# Side-chain choices for a nanobody against ribosomal protein bS6

The surface this nanobody covers is a stretch of β-sheet and an adjoining loop on small ribosomal subunit protein bS6, from the Terrabacteria group. It offers a hydrophobic patch of methionine, leucine and valine, neighbouring glutamates, and exposed backbone that can form hydrogen bonds. All structures and outcomes described here are computed predictions, plausible but not checked by experiment.

Target sequence: MNKYEVMFIVRPDMEEAEIKKTADDMKKVLADNGAKFLEEKSLGQKELAYEINKFKTGYYYLFVVEAESKATKEFDRVARINESLLRHLVVKVED

Starting nanobody: EVQLVESGGRLVRTGGSLRLSCAASGFVSVIRISGWFRQAPGKEREVVAAIVPQLAVIWHADSVKGRFTISRDNAKNTVYLQMNSLKPEDTAVYYCAASRGLRLPEKYWAYWGQGTQVTVSS

Co-folded model of the target and the binder:
Amino acid sequence: MNKYEVMFIVRPDMEEAEIKKTADDMKKVLADNGAKFLEEKSLGQKELAYEINKFKTGYYYLFVVEAESKATKEFDRVARINESLLRHLVVKVED
Amino acid sequence: EVQLVESGGRLVRTGGSLRLSCAASGFVSVIRISGWFRQAPGKEREVVAAIVPQLAVIWHADSVKGRFTISRDNAKNTVYLQMNSLKPEDTAVYYCAASRGLRLPEKYWAYWGQGTQVTVSS
């Protein structure tokens, strides 16, 4: 298992419950693929450095997980097709 | 290995402006966050601003929001901190820093410059 930091940005033009559900769905992708969650943080609404899809803000989430690469590959695949996500990044880290 | 070199620190008057630069060299592809920390005399070092280029994310500490702006020139591997409306409370040694990860607490940042002194006079 490797340690990963996963950050993603949810579009801001949805109700709070839908934003949370989007983040929970992304957490479930990792969990269903064997990820062990060390940290989960909702970082709140933040400004973007530039507009993405006409949005100037987004809701930021950070997960820290231990997982095999299959979990992060599936996260990346799902994130790329999830219209509610503006950006995502998966980083393998050393502890 | 990554090397970070800051420049631009000097004495300025209250209300003045200053731009700090941080040039990165070496294995820069491992960097996920770049940013600026500062340490005032007798205080702990604190993060001032950070940028995650791959996510279009910028972050500024509440104490500097609206006054400081972090930016990056990808072609030069250089990160800037534009500091406006300077106050005596901004007096500190400013450090350029970088991380291979995405977390902001100081202990997660692996690469550091040697620091540049900024002094804001009354």

Residues are numbered sequentially along each chain, without an antibody numbering scheme. In the starting design, R32 of the binder's CDR1 loop touches target V91. CDR2 residues 54 to 58 reach from target M7 and L89 to A49, Y50 and Y60, while L102 and R103 of CDR3 sit around target E5. Each variant is made from the running best, initially this design, and compared with it.

Variant 1. I58L is predicted to be tolerated, with no real change. Both isomers rest against target A49, so this CDR2 contact seems indifferent to where the side chain branches. The starting design remains the running best.

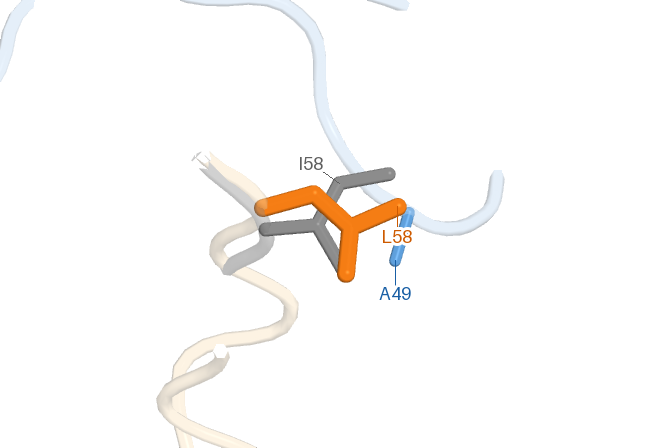
I58L beside target A49, with the old side chain in gray, the new one in orange and the target in blue. Each close-up shows one of several predicted models, with close polar atoms joined by dashes; the discussion ignores those that don't recur across predictions.

Variant 2. R32M, in CDR1, is predicted to be neutral and is not kept. Methionine lies against target V91 as arginine does, which suggests that the contact uses arginine's hydrocarbon stem more than its charged tip.

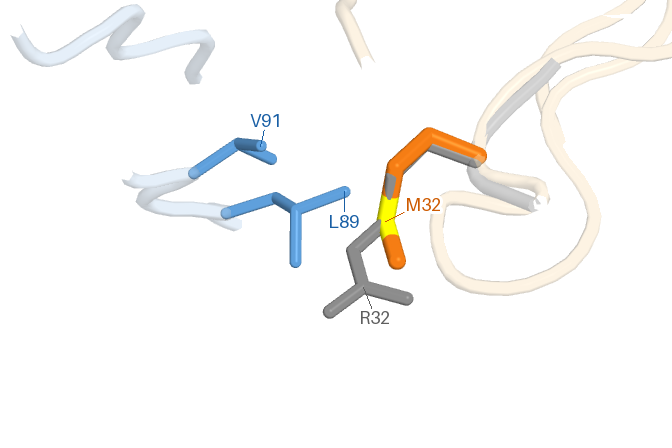
R32M with target L89 and V91.

Variant 3. V57A is predicted to be strongly advantageous. Alanine still touches target Y60, and the neighbouring binder residue I58 gains a backbone hydrogen bond to that tyrosine. Valine branches right beside the main chain, and removing the branch may let CDR2 settle into a better position. This variant becomes the running best.

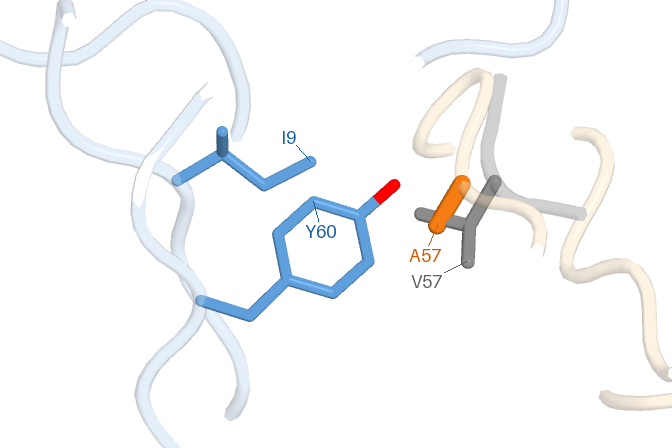
V57A with target I9 and Y60.

Variant 4. The prediction for I58F is damaging. In the running best, I58 lies along target E47, L48 and A49. Phenylalanine keeps those contacts but loses the backbone hydrogen bond to target Y60. Binder W59 also leaves target K46, although binder A56 reaches target I52. The bulky ring probably displaces this stretch of CDR2, and isoleucine stays.

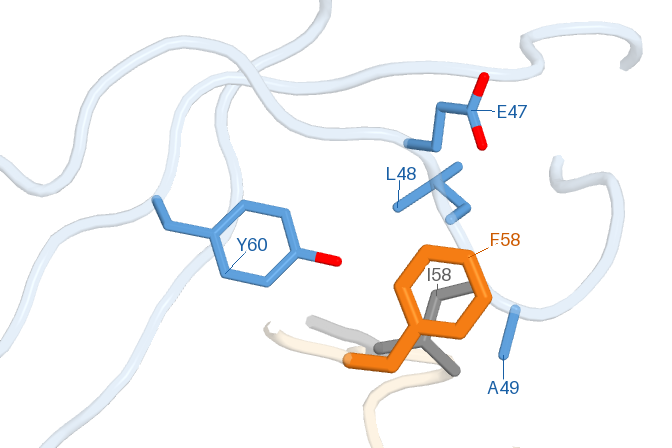
I58F with target E47, L48, A49 and Y60.

Variant 5. Together, I58F, G101A and R103K are predicted to be severely damaging. Binder R103 forms salt bridges with target E5 and E39, whereas the shorter lysine merely touches E5. F58 again lacks the bond to target Y60, and A101 loses glycine's faint contact with target E5 and V93. New backbone hydrogen bonds from binder P53 and L55 evidently do not compensate. The lost salt bridges are a plausible cause, but their share cannot be isolated, and all three mutations are dropped.

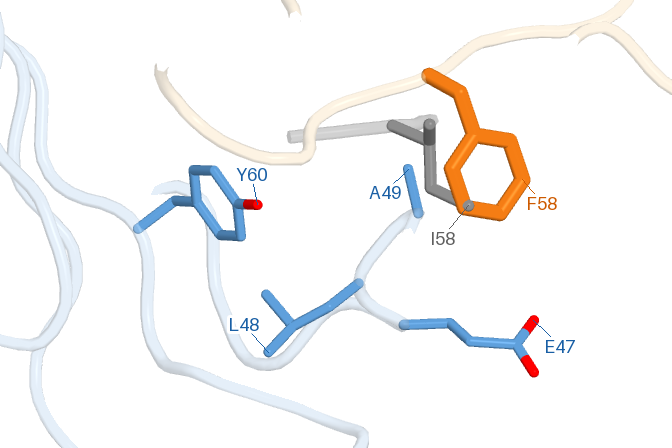
I58F, one mutation of this variant, with target E47, L48, A49 and Y60.

Variant 6. R32L is predicted to be damaging, so arginine stays. Leucine still meets target V91, but binder L102 no longer nestles against target E5. Since methionine is tolerated here, lost charge is an unlikely explanation. A shorter, branched side chain may fit less well than a long, flexible one.

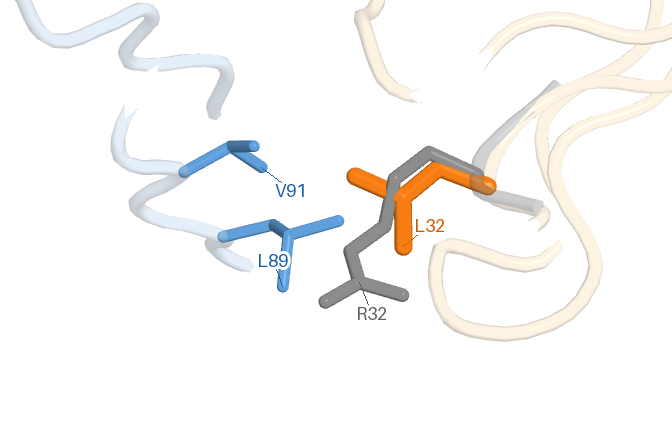
R32L with target L89 and V91.

Variant 7. R103Y comes out as strongly damaging in the prediction. Tyrosine touches target V64 and hydrogen-bonds to E39, but the salt bridges to E5 and E39 disappear. A neutral hydroxyl appears to be a poor substitute for a positive group that spans both carboxylates. The running best is unchanged.

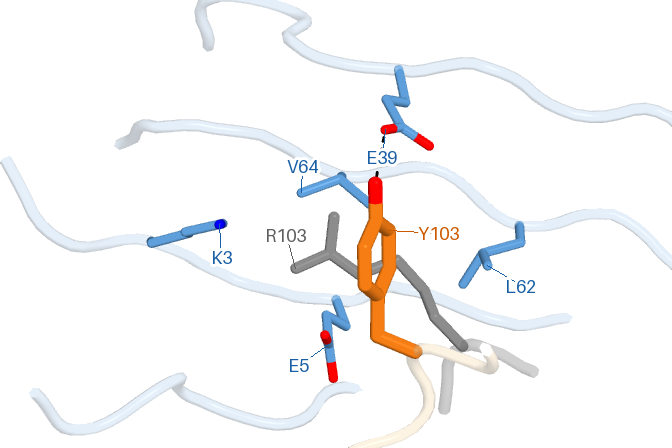
R103Y with target K3, E5, E39, L62 and V64.

Variant 8. L55I is predicted to be advantageous and joins V57A in the running best. Isoleucine covers the same target residues as leucine, namely M7, R87, H88 and L89, while binder L102 gains contact with target L62. The different branching may suit this patch better, though the unchanged local contacts do not show why.

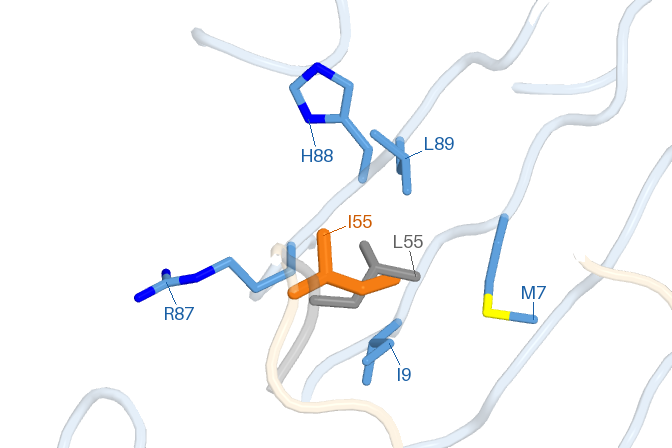
L55I with target M7, I9, R87, H88 and L89.

Variant 9. For Q54G, the predicted effect is severely damaging. Glutamine leans on target L89, and glycine makes no lasting contact at all. Removing the side chain probably uncovers part of that leucine and may also make CDR2 more flexible, raising the cost of holding it in place. Glutamine is retained.

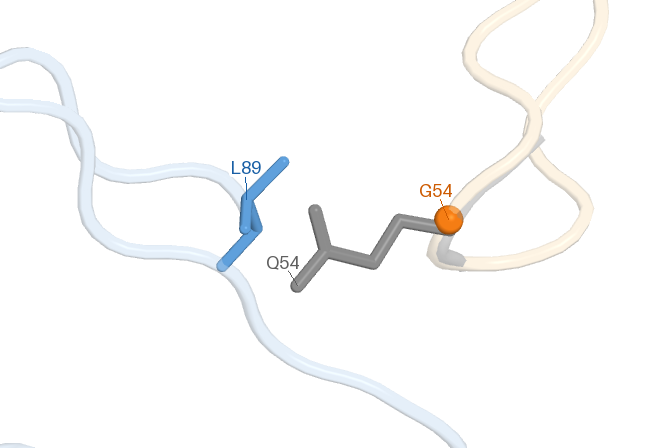
Q54G with target L89.

Variant 10. The combination of R32K, I58T and R103D is predicted to be highly damaging and is set aside. K32 keeps the contact with target V91. T58 covers less of the target but hydrogen-bonds to the backbone of its E47. D103 finds a salt bridge with target K41, yet places a negative charge beside E5 and E39. That repulsion is the likeliest problem, although the other mutations may contribute.

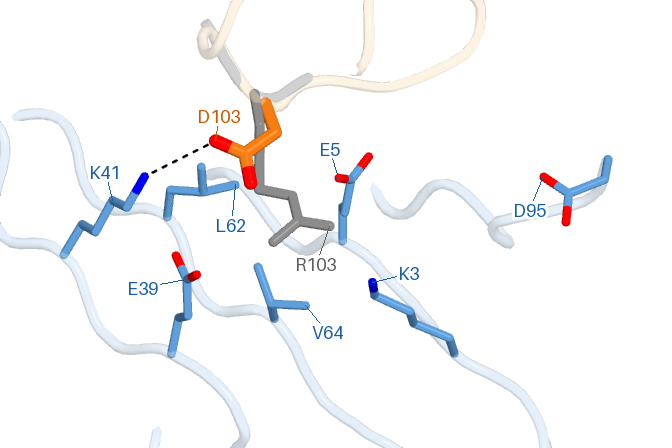
R103D among target residues including K3, E5, E39 and K41.

Variant 11. I33M, Q54E and I58L are predicted to be advantageous as a set, and all three enter the running best. Binder position 33 has no stable target contact before or after, E54 still rests on target L89, and L58 preserves isoleucine's contacts. Elsewhere, binder A56 settles against target A49, while framework K65 comes near target K46, a like charge. These small shifts do not clearly explain the gain, and no single mutation can take the credit.

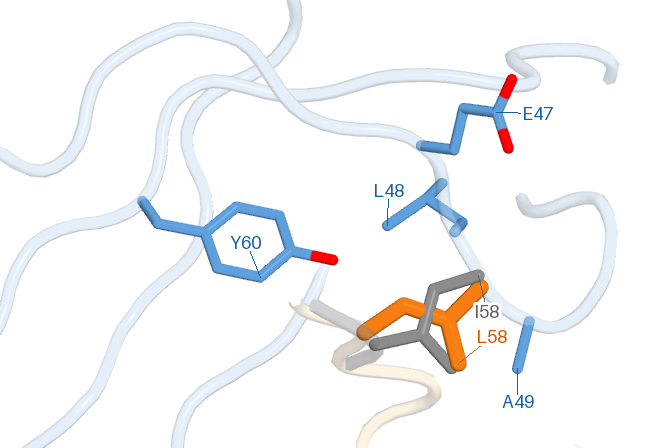
I58L with target E47, L48, A49 and Y60.

Variant 12. A57R is predicted to be tolerated, without a net gain, so alanine stays. Arginine touches target M7 as well as Y60, and binder R57 and I55 form backbone hydrogen bonds to Y60. In exchange, binder L58 loses its own bond to Y60 and its contact with target L48, and binder L102 leaves target L62. Position 57 can evidently hold a long side chain, which points to branching, more than size, as valine's drawback.

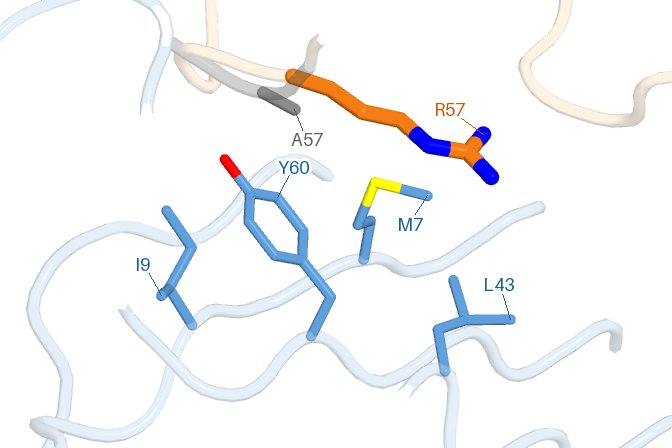
A57R with target M7, I9, L43 and Y60.

Variant 13. V28I makes essentially no predicted difference and is not carried forward. Neither side chain at this CDR1 position stays in contact with the target, so the extra carbon presumably has little to act on.

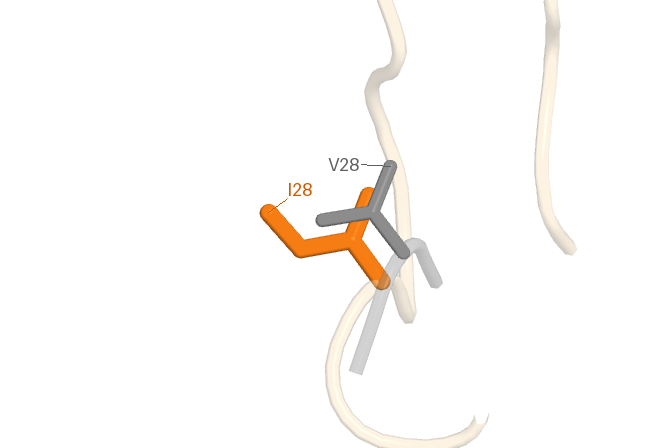
V28I, with no target residue close enough to be drawn.

Variant 14. R32M, now made in the current running best, is again predicted to be tolerated. The contact with target V91 persists, while binder E54 trades its contact with target L89 for a backbone hydrogen bond to Y50. A long, flexible side chain again seems sufficient, but with no gain, R32 remains.

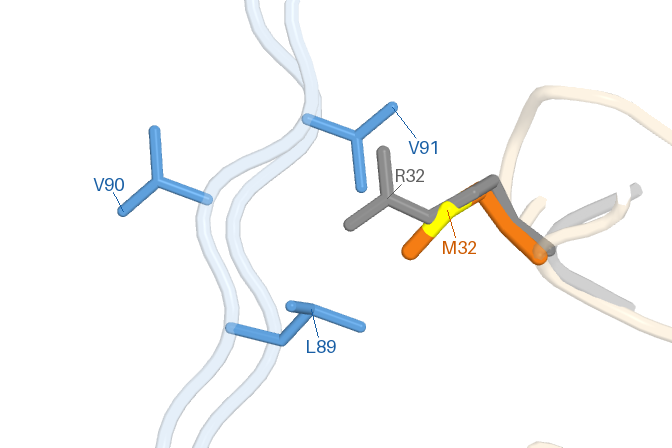
R32M with target L89, V90 and V91.

Variant 15. Combining R32M, L102N and R103K is predicted to be severely damaging. The nanobody can no longer be placed reliably on the target, so its new contacts are unknown. In the running best, L102 sits among target E5, L62, L89 and V91, a largely hydrophobic setting that should suit asparagine poorly. Lysine may also forfeit the salt bridges, as in variant 5. Because R32M alone is tolerated, suspicion falls on the CDR3 pair, and nothing is kept.

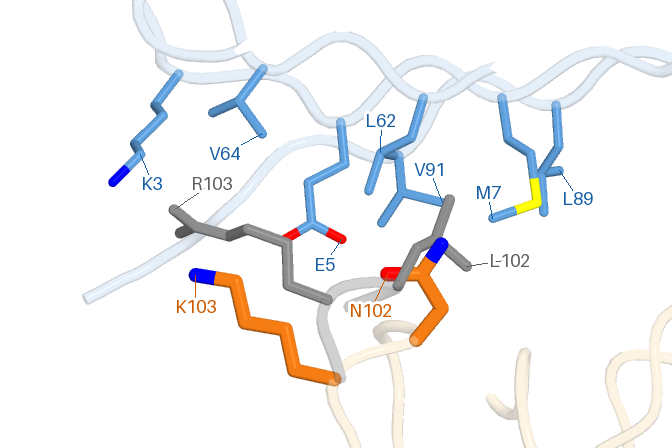
R103K and L102N with target K3, E5, M7, L62, V64, L89 and V91.

Variant 16. With A56L, L58H and R103T, the prediction is strongly damaging. L56 retains the main-chain hydrogen bond with target A49, and H58 keeps leucine's contacts. T103, however, only grazes target E5, L62 and V64 and forms no salt bridge. This fits a need for arginine at 103, although a cost from the CDR2 mutations cannot be excluded. The running best stands.

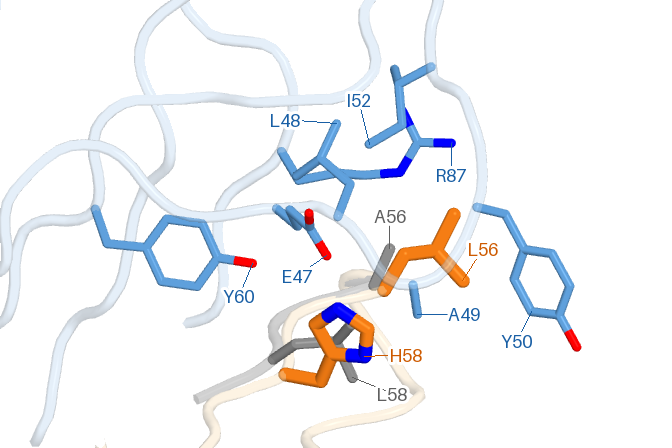
A56L and L58H with target E47, L48, A49, Y50, I52, Y60 and R87.

Variant 17. R32G, E54D and L102K together are predicted to be highly damaging and are discarded. No dependable bound arrangement emerges, so any explanation rests on the old contacts. Glycine removes the side chain that meets target V91, aspartate shortens the one that meets L89, and lysine would bring a charge between those hydrophobic residues. Any of these could matter.

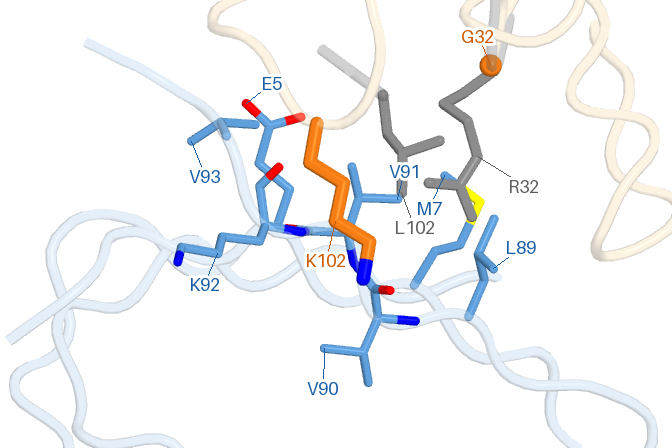
L102K and R32G laid onto the earlier design's pose, with target residues including E5, M7, L89 and V91.

Variant 18. E54Y is predicted to be tolerated, leaving the running best as it is. Tyrosine maintains the contact with target L89 and adds a backbone hydrogen bond to Y50, and binder K65 is no longer close to target K46. Position 54 seems to need enough side chain to reach L89 more than it needs a particular charge.

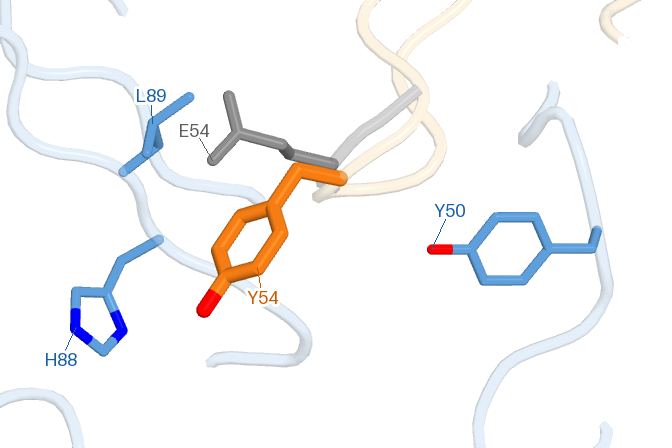
E54Y with target Y50, H88 and L89.

The best design overall is variant 11, which carries I33M, Q54E, L55I, V57A and I58L. It is predicted to be far better than the start, and its interface is modelled with confidence.

Final nanobody: EVQLVESGGRLVRTGGSLRLSCAASGFVSVIRMSGWFRQAPGKEREVVAAIVPEIAALWHADSVKGRFTISRDNAKNTVYLQMNSLKPEDTAVYYCAASRGLRLPEKYWAYWGQGTQVTVSS

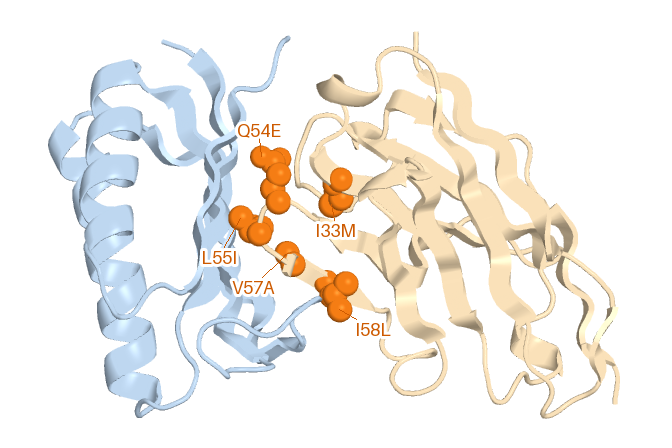
The whole final complex, with the target in pale blue, the binder in pale orange and the side chains that differ from the start as orange spheres.

Against this target, the predictions favor a binder that pairs a charged anchor in CDR3 with a closely fitted CDR2. The anchor is arginine at 103, bridging target E5 and E39. Every variant that replaces it fares far worse, though only tyrosine is tested alone. Beside it, leucine at 102 covers the hydrophobic patch, and polar or charged replacements look unfavorable, on evidence from combined mutations only.

In CDR2, the predictions favor isoleucine at 55 against target M7 and L89, and alanine at 57 against Y60, with arginine tolerated there. A56 supplies a main-chain bond to target A49, and leucine or isoleucine at 58 supports the backbone bond to Y60. Position 54 accepts glutamine, glutamate or tyrosine, all of which reach target L89, while position 32 in CDR1 suits a long, flexible arginine or methionine over target V91. The choices to avoid are glycine at 54, valine at 57, phenylalanine at 58, leucine at 32, and anything that gives up the salt bridges at 103.